# Side-chain changes in a minibinder against an Auriculariales Complex 1 LYR protein

The target is a Complex 1 LYR protein domain-containing protein from Auriculariales: MHRPLSGIQREALALYRRALRMVRTKPPATRDHFLALVRSHFRTQAHAVSPRNVSAVEYLMRRTQRTLEGWEDDGVRDVGVTPDMTTGRRK

The starting design is a helical minibinder of 73 residues: DDEFLEDLDELFIKFIEYLEEKGYSPGMAVWALYFMAPYPEEMLDKFKKAKKQGKTDEEVMEELFKLIMEEIQ

Here is the predicted structure of the unmutated complex.
């Protein structure tokens, strides 16, 4: 039995769901590009901050929110990806 | 679809609960989630397969935790 999620935890889950819903709004031909971009964003942002620094984690989430707002624009129909985004391997 | 997203929410909530039991703060749990986020279908598939094999939620969460710790290293 567990208490309700904290505000930061709820916000993080909401951002992740929002990112996946964004991908579903994109043309079928480019959805894989957006999914790769979402995957790369979450992975690289986590590596940029120390988990011991809560304020940095909050900043990380605000960067994700701003990035998603750009991707959600209906005029954004495709994005560029690099090989490391599609493989999931570290550089 | 909405069923996939609901299944993911359940998985992520269970993983957050697991991390808090291990002593992770709410912020550190969010940070750990960012490592899960890139592989949503794979993570959910692993969870569902392990549950069919009779593993407890705790056993599955421990396996996911080890995978994420390997990725950090």
């Amino acid at each position: 039995m567990h208490r309700p999620l904290s505000g930061i935890q709820r916000e993080a889950l909401a951002l992740y769901r929002r990112a996946l819903r964004m991908v579903r709004t994109k043309p079928p031909a480019t959805r894989d590009h957006f999914l790769a971009l979402v995957r790369s964003h979450f992975r690289t942002q986590a590596h940029a901050v120390s988990p011991r620094n809560v304020s940095a984690v909050e900043y990380l989430m605000r960067r994700t929110q701003r990035t998603l707002e750009g991707w959600e624009d209906d005029g954004v129909r495709d994005v560029g990806v690099t090989p490391d985004m599609t493989t999931g391997r570290r550089k | 679809d909405d069923e996939f997203l609901e299944d993911l929410d359940e998985l992520f909530i269970k993983f957050i609960e697991y991390l808090e039991e291990k002593g992770y703060s709410p912020g550190m749990a969010v940070w750990a989630l960012y490592f899960m986020a890139p592989y949503p279908e794979e993570m959910l598939d692993k969870f569902k397969k392990a549950k069919k094999q009779g593993k407890t939620d705790e056993e599955v969460m421990e396996e996911l935790f080890k995978l994420i710790m390997e990725e950090i290293q």

Binder helix 1 lies along target Leu13, Tyr16 and Leu20, with its acidic side chains meeting nearby arginines. Helix 2 covers a largely hydrophobic surface that includes target Ile8, Phe42, Pro51, Val57 and Met61.

All structures and binding outcomes come from computational assessment of predicted interfaces, and none is measured. Each trial changes binder residues in the incumbent, the best design so far, and is compared with it.

## Trial 1

Leu5Lys with Leu33Lys comes out far behind in the prediction. Binder Leu5 rests against target Leu20 and Arg21, while binder Leu33 grazes target Leu13. The variant cannot be placed reliably, so its contacts are unknown. Lysine plausibly suits neither the target's leucines nor its arginines.

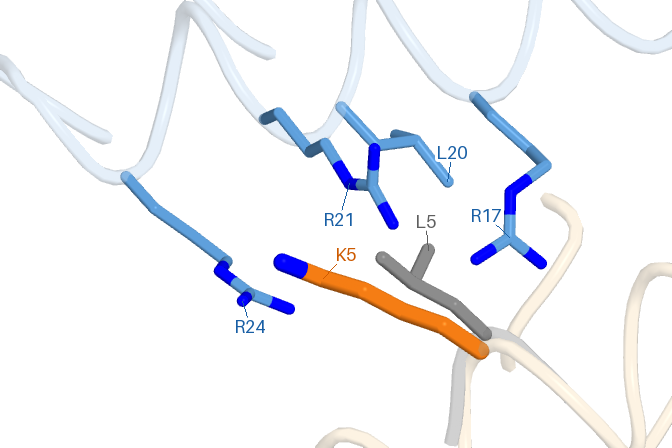
Leu5Lys, overlaid on the incumbent's pose, near target Arg17, Leu20, Arg21 and Arg24, with the old side chain gray, the new one orange and target residues blue. The close-ups each come from a single predicted structure, whose polar contacts are dashed; the discussion ignores those that don't recur across predictions.

## Trial 2

Leu8Met and Ala29Tyr together come out behind. Both original residues make only marginal contact, binder Leu8 with target Tyr16 and Leu20, and binder Ala29 with target Gln9. No dependable binding arrangement emerges for the variant, perhaps because tyrosine needs much more room than alanine.

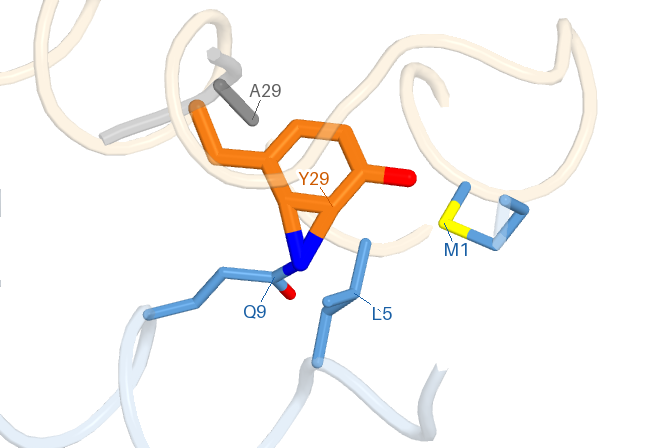
Ala29Tyr beside target Met1, Leu5 and Gln9.

## Trial 3

With Leu5Met and Val30Phe, the design falls behind in the prediction. Binder Val30 nestles among target Ile8, Gln9, Ala12, Val57 and Met61, where a phenyl ring may not fit. The variant's placement is uncertain, and replacing the leucine beside target Leu20 could also contribute.

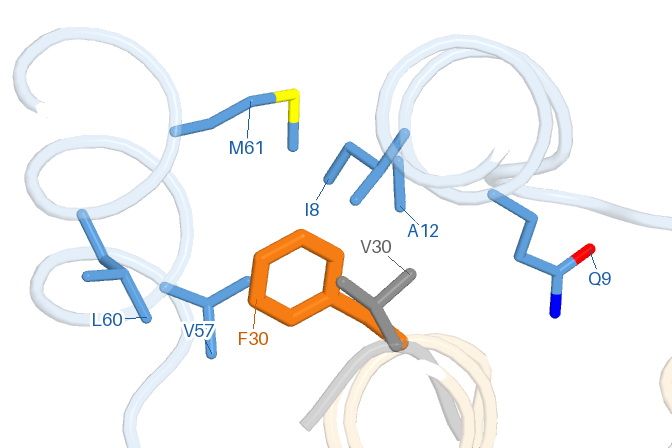
Val30Phe among target Ile8, Ala12, Val57 and Met61.

## Trial 4

Glu17Asn, Gly27Tyr and Ala37Val come out ahead, and this variant becomes the incumbent. In helix 2, where glycine only skims target Val57, tyrosine lies against target Ile8, Val54, Val57 and Glu58 and hydrogen-bonds to that glutamate. Binder Asn17 forms a hydrogen bond with target His2. Binder Val37 stays against target Tyr16 and Phe42 but loses a backbone hydrogen bond to the former. The surface newly covered by tyrosine is a likely benefit, although no change is isolated.

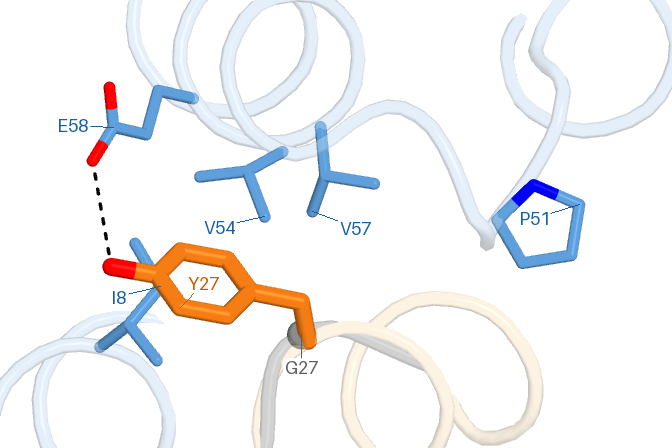
Gly27Tyr with target Ile8, Val54, Val57 and Glu58.

## Trial 5

The pair Val30Trp and Tyr34Val comes out behind the new incumbent. Binder Tyr34 contacts target Phe42, Ala46, Leu60 and Met61 and hydrogen-bonds to Thr64. Valine lacks both its reach and its hydroxyl, while tryptophan may overfill the space near target Ala12. The variant has no reliable structure to confirm either idea.

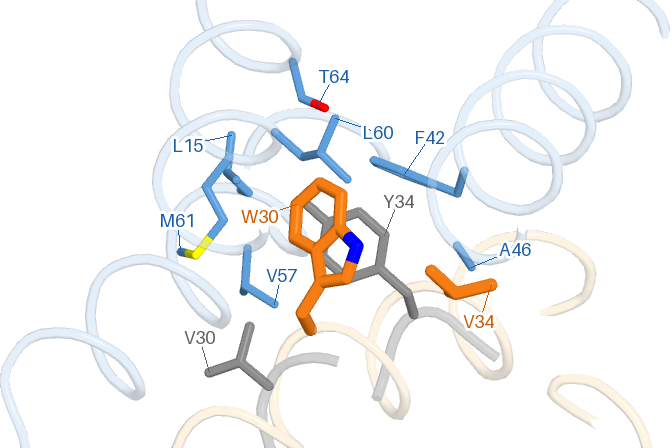
Val30Trp and Tyr34Val near target Phe42, Val57, Met61 and Thr64.

## Trial 6

Pro26Arg, Glu71Phe and Ile72Leu come out about level and are not kept. Binder Arg26 adds target Ile8 to the proline's contacts with Ser6 and Gln9. At the binder's C-terminus, Phe71 gives up a salt bridge to target Arg43, and binder Leu72 finds no lasting partner. Gains and losses may cancel.

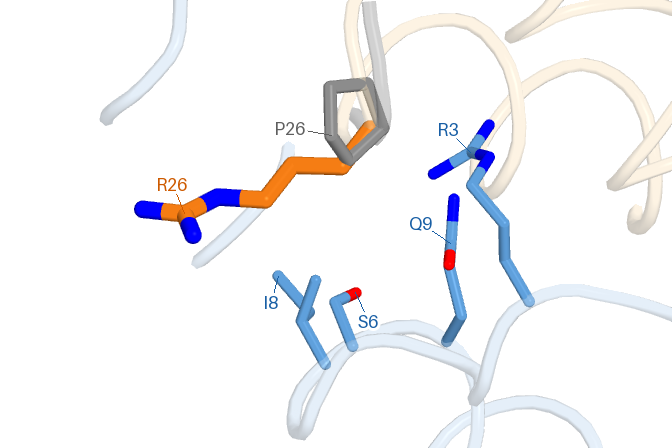
Pro26Arg beside target Ser6, Ile8 and Gln9.

## Trial 7

Met28Gly with Pro38Ile is roughly even in the prediction, so the incumbent stays. Binder Gly28 loses most of the contact with target Pro51. Isoleucine reproduces much of what proline does, touching target Phe42 and Arg43 and keeping the backbone hydrogen bond to Arg39. The methionine side chain appears dispensable in this setting.

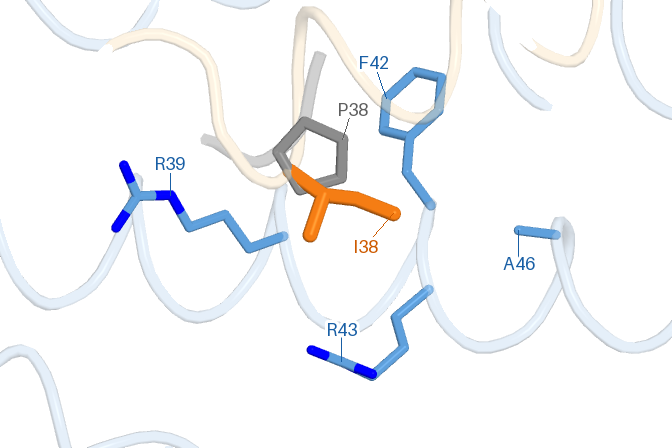
Pro38Ile with target Arg39, Phe42 and Arg43.

## Trial 8

Leu5Met and Pro38Gly come out far ahead in the prediction, and both are carried forward. Locally, contact shrinks: binder Met5 releases target Arg17 and Arg21 and only brushes Leu20. Binder Gly38 trades the proline's contacts for a backbone hydrogen bond to target Arg43.

The whole binder shifts, however, and its Glu20 gains a salt bridge to target Arg10, while its Ile16 and Ala29 meet target Leu13 and Gln9, respectively. A small, flexible glycine at the end of helix 2 may permit this reseating, though its effect cannot be separated from the methionine's.

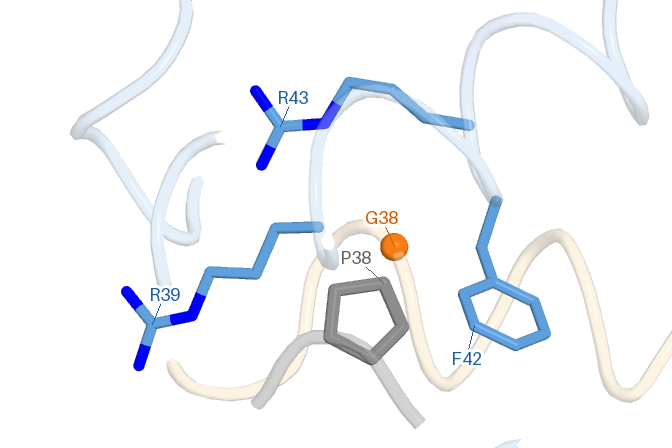
Pro38Gly with target Arg39, Phe42 and Arg43.

## Trial 9

Combining Ala29Gly, Tyr34Phe and Glu71Lys puts the design behind. Phenylalanine preserves the ring's packing but cannot hydrogen-bond to target Thr64 or the Leu60 backbone. Binder Gly29 loses touch with target Gln9, and the charge reversal in helix 4 removes a salt bridge to target Arg90. Any of these losses could matter.

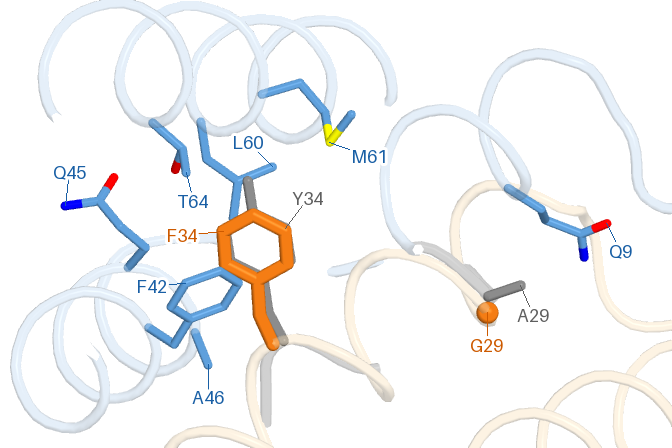
Tyr34Phe and Ala29Gly with target Gln9, Phe42, Leu60 and Thr64.

## Trial 10

Asp9Phe, Met28Arg and Gly38Asp come out far behind. Binder Phe9 exchanges a salt bridge to target Arg17 for packing, and binder Arg28 remains against target Pro51. Although binder Asp38 gains a salt bridge to target Arg43, the binder moves, and its Glu20 parts from target Arg10. Restoring a side chain at position 38 may disturb the seating that glycine allows.

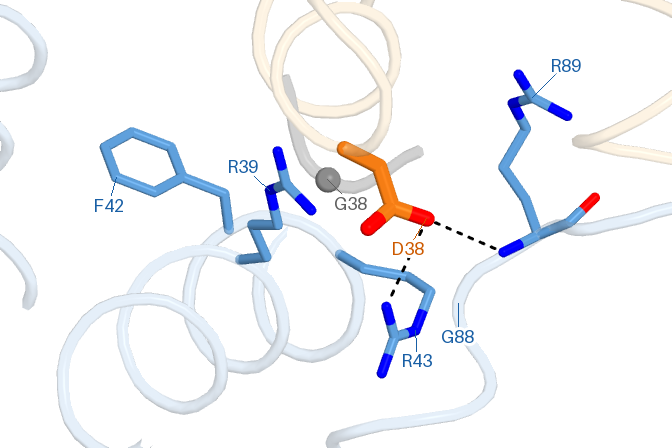
Gly38Asp near target Arg39, Phe42, Arg43 and Gly88.

## Trial 11

The prediction places Asp9Glu with Glu42Pro behind the incumbent. Binder Glu9 retains the salt bridge to target Arg17. In helix 3, binder Glu42 holds the target's C-terminal tail through backbone hydrogen bonding with Gly88 and a salt bridge to Arg90. Proline, with neither an amide hydrogen nor a charge, loses these contacts and is the likelier cause.

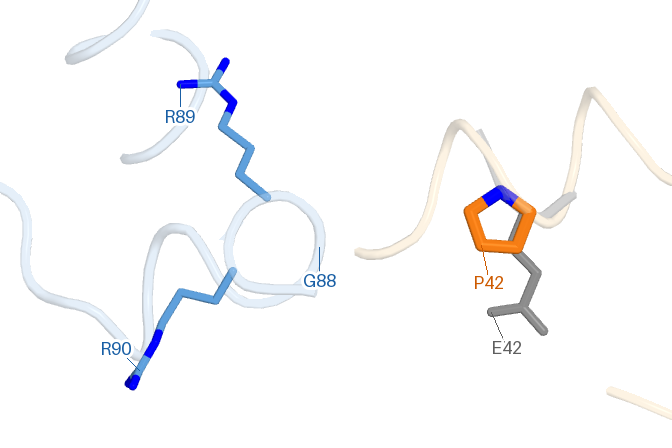
Glu42Pro beside target Gly88, Arg89 and Arg90.

## Trial 12

Glu20Gln, Met28Arg and Leu67Phe leave the design far behind. Neutral glutamine keeps the hydrogen bond to target Gln9 but loses the salt bridge to Arg10. Binder Arg28 scarcely reaches target Pro51, and binder Phe67 drops the leucine's contact with target Arg90. Loosening several parts of the interface at once may explain the size of the setback.

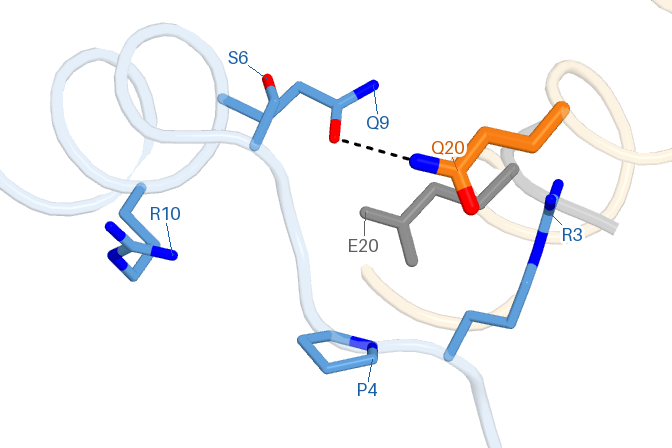
Glu20Gln with target Arg3, Gln9 and Arg10.

## Trial 13

A variant carrying Met28Ala, Pro40Ala and Glu41Asp comes out behind. The alanines retain little of the original packing against target Pro51, Arg39 and Gly88. Binder Asp41 keeps the salt bridge to target Arg39 but loses the hydrogen bonds to Gly88. A looser hold on the target's tail is one possible explanation.

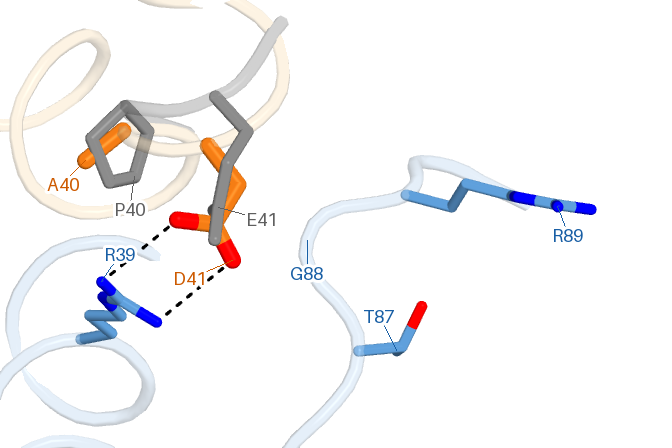
Glu41Asp and Pro40Ala near target Arg39, Gly88 and Arg89.

## Trial 14

Asp9Leu, Phe12Met and Leu33Lys come out behind in the prediction. Binder Leu9 touches target Arg17 but cannot pair with its charge. Methionine gives up most of the aromatic ring's contact with target Leu13 and Tyr16. Binder Lys33 hydrogen-bonds to target Gln9 instead of covering Ala12 and Leu13, apparently too little to offset the lost packing and salt bridge.

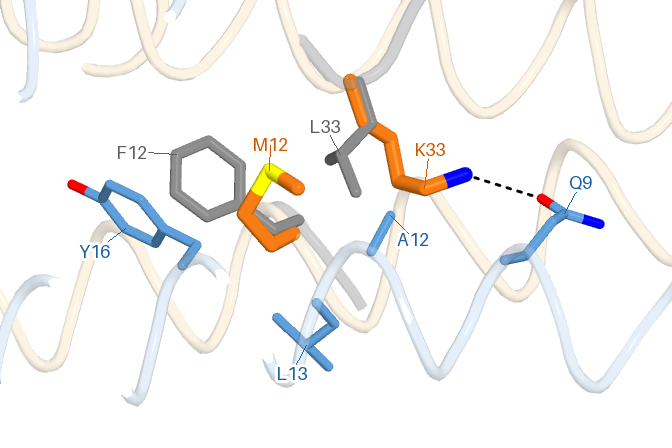
Leu33Lys and Phe12Met with target Gln9, Ala12, Leu13 and Tyr16.

## Trial 15

With Met5Glu and Glu41Asp, the design comes out ahead and replaces the incumbent. Where methionine makes only glancing contact, binder Glu5 lies against target Leu20, hydrogen-bonds to Tyr16 and forms a salt bridge with Arg39. Binder Asp41 relinquishes that same arginine, keeps the backbone hydrogen bond to target Gly88 and adds contact with Arg89. The acids seem to divide this basic region usefully, though neither is tested alone.

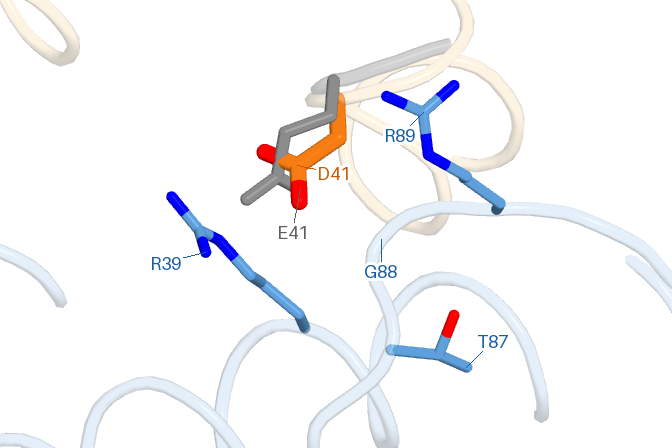
Glu41Asp beside target Arg39, Gly88 and Arg89.

## Trial 16

Leu8Lys, Tyr27Leu and Phe35Glu fall far behind in the prediction. Binder Lys8 brings a positive charge close to target Arg39, and binder Glu5 loses its salt bridge there. Binder Leu27 lies toward the target's Pro51 loop, abandoning Ile8 and Glu58. Binder Glu35 replaces aromatic packing with polar bonds to target His47 and Arg90. Charge repulsion and the loss of both rings are plausible costs.

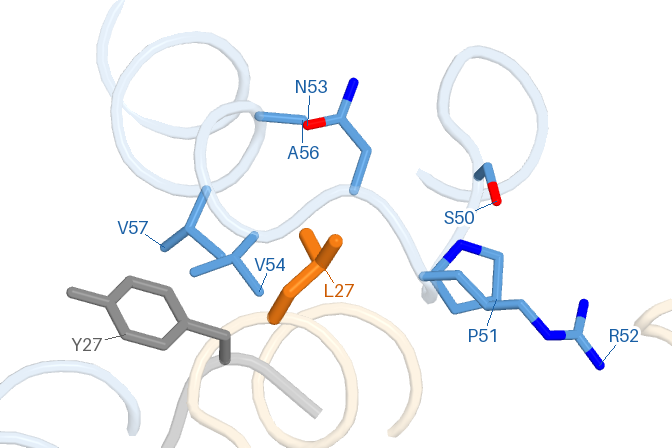
Tyr27Leu near target Pro51, Arg52, Val54 and Val57.

## Trial 17

Together, Phe12Trp and Tyr34Asn come out far behind. Binder Trp12 keeps target Leu13 but exchanges Tyr16 for Gln9. The short asparagine hydrogen-bonds to target Gln45 and no longer reaches Leu60 or Thr64. This suggests that polarity alone cannot stand in for tyrosine, although the tryptophan may share responsibility.

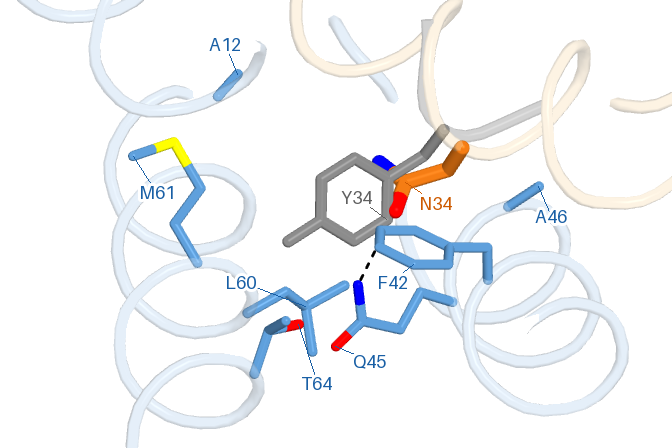
Tyr34Asn among target Phe42, Gln45, Leu60 and Thr64.

## Trial 18

Glu5Thr, Glu20Gln and Leu67Tyr put the variant behind. Removing the two acids eliminates salt bridges to target Arg39 and Arg10, and binder Tyr67 has only faint contact with target Arg90. Binder Gln20 hydrogen-bonds to target Gln9 and the Pro4 backbone, but these neutral bonds seem not to compensate.

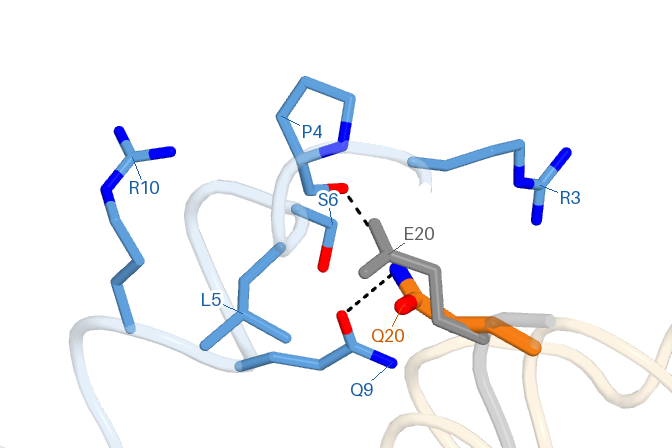
Glu20Gln with target Pro4, Gln9 and Arg10.

## Trial 19

The combination of Glu20Gln, Phe35Ser and Pro40Tyr comes out far behind. Glutamine engages target Arg3 in place of Arg10. Serine surrenders nearly all of the phenylalanine's contact with target Ala46, His47 and Arg90, and binder Tyr40 keeps target Arg39 but loses Gly88. Binder Glu5 also switches from target Arg39 to Arg24, so the cost is probably spread across several sites.

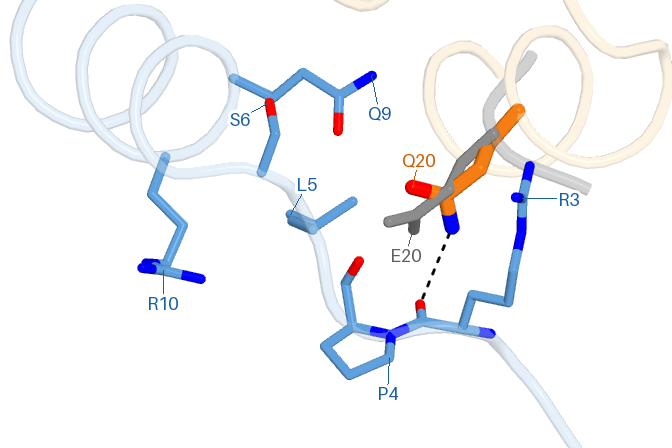
Glu20Gln near target Arg3, Gln9 and Arg10.

## The final design

The best design is the incumbent from trial 15, which comes out far ahead of the start in the prediction: DDEFEEDLDELFIKFINYLEEKGYSPYMAVWALYFMVGYPDEMLDKFKKAKKQGKTDEEVMEELFKLIMEEIQ

It differs from the start by Leu5Glu, Glu17Asn, Gly27Tyr, Ala37Val, Pro38Gly and Glu41Asp, and its interface is modelled with confidence.

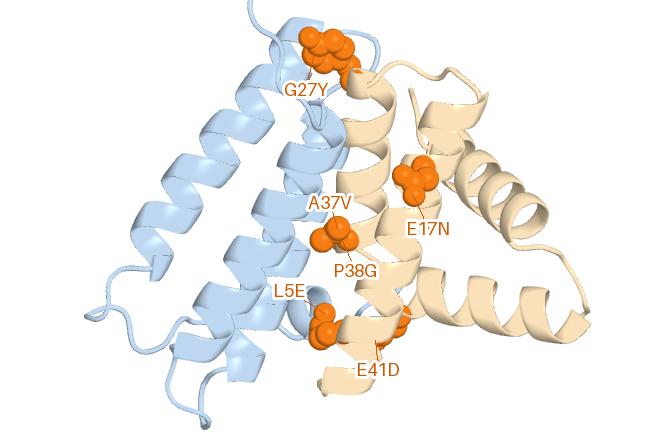
The final complex, with the target pale blue, the binder pale orange and side chains that differ from the start as orange spheres.

## What the target wants from a binder

The predictions favor a closely fitted hydrophobic center bordered by acids. Because changes arrive in groups, preferences at single positions remain inferences.

On binder helix 2, they favor tyrosines at 27 and 34, whose rings cover nonpolar surface while hydrogen bonds tie them to target Glu58 and Thr64. Compact Val30, aliphatic Leu33 and aromatic Phe35 fill out the binder's center, with Phe12 from helix 1 and the unvaried Trp31. Glycine is favored at 38.

Around the edge, binder Glu5, Asp9 and Glu20 pair with target Arg39, Arg17 and Arg10, respectively. Binder Pro40, Asp41, Glu42, Leu67 and Glu71 hold the target's tail from Gly88 to Arg90 through packing, backbone hydrogen bonds and salt bridges.

Predicted binding is poorer in designs with large rings at binder position 30, lysine at 5, 8 or 33, proline at 42, neutral glutamine at 20, or a replacement for either of the tyrosines at 27 and 34.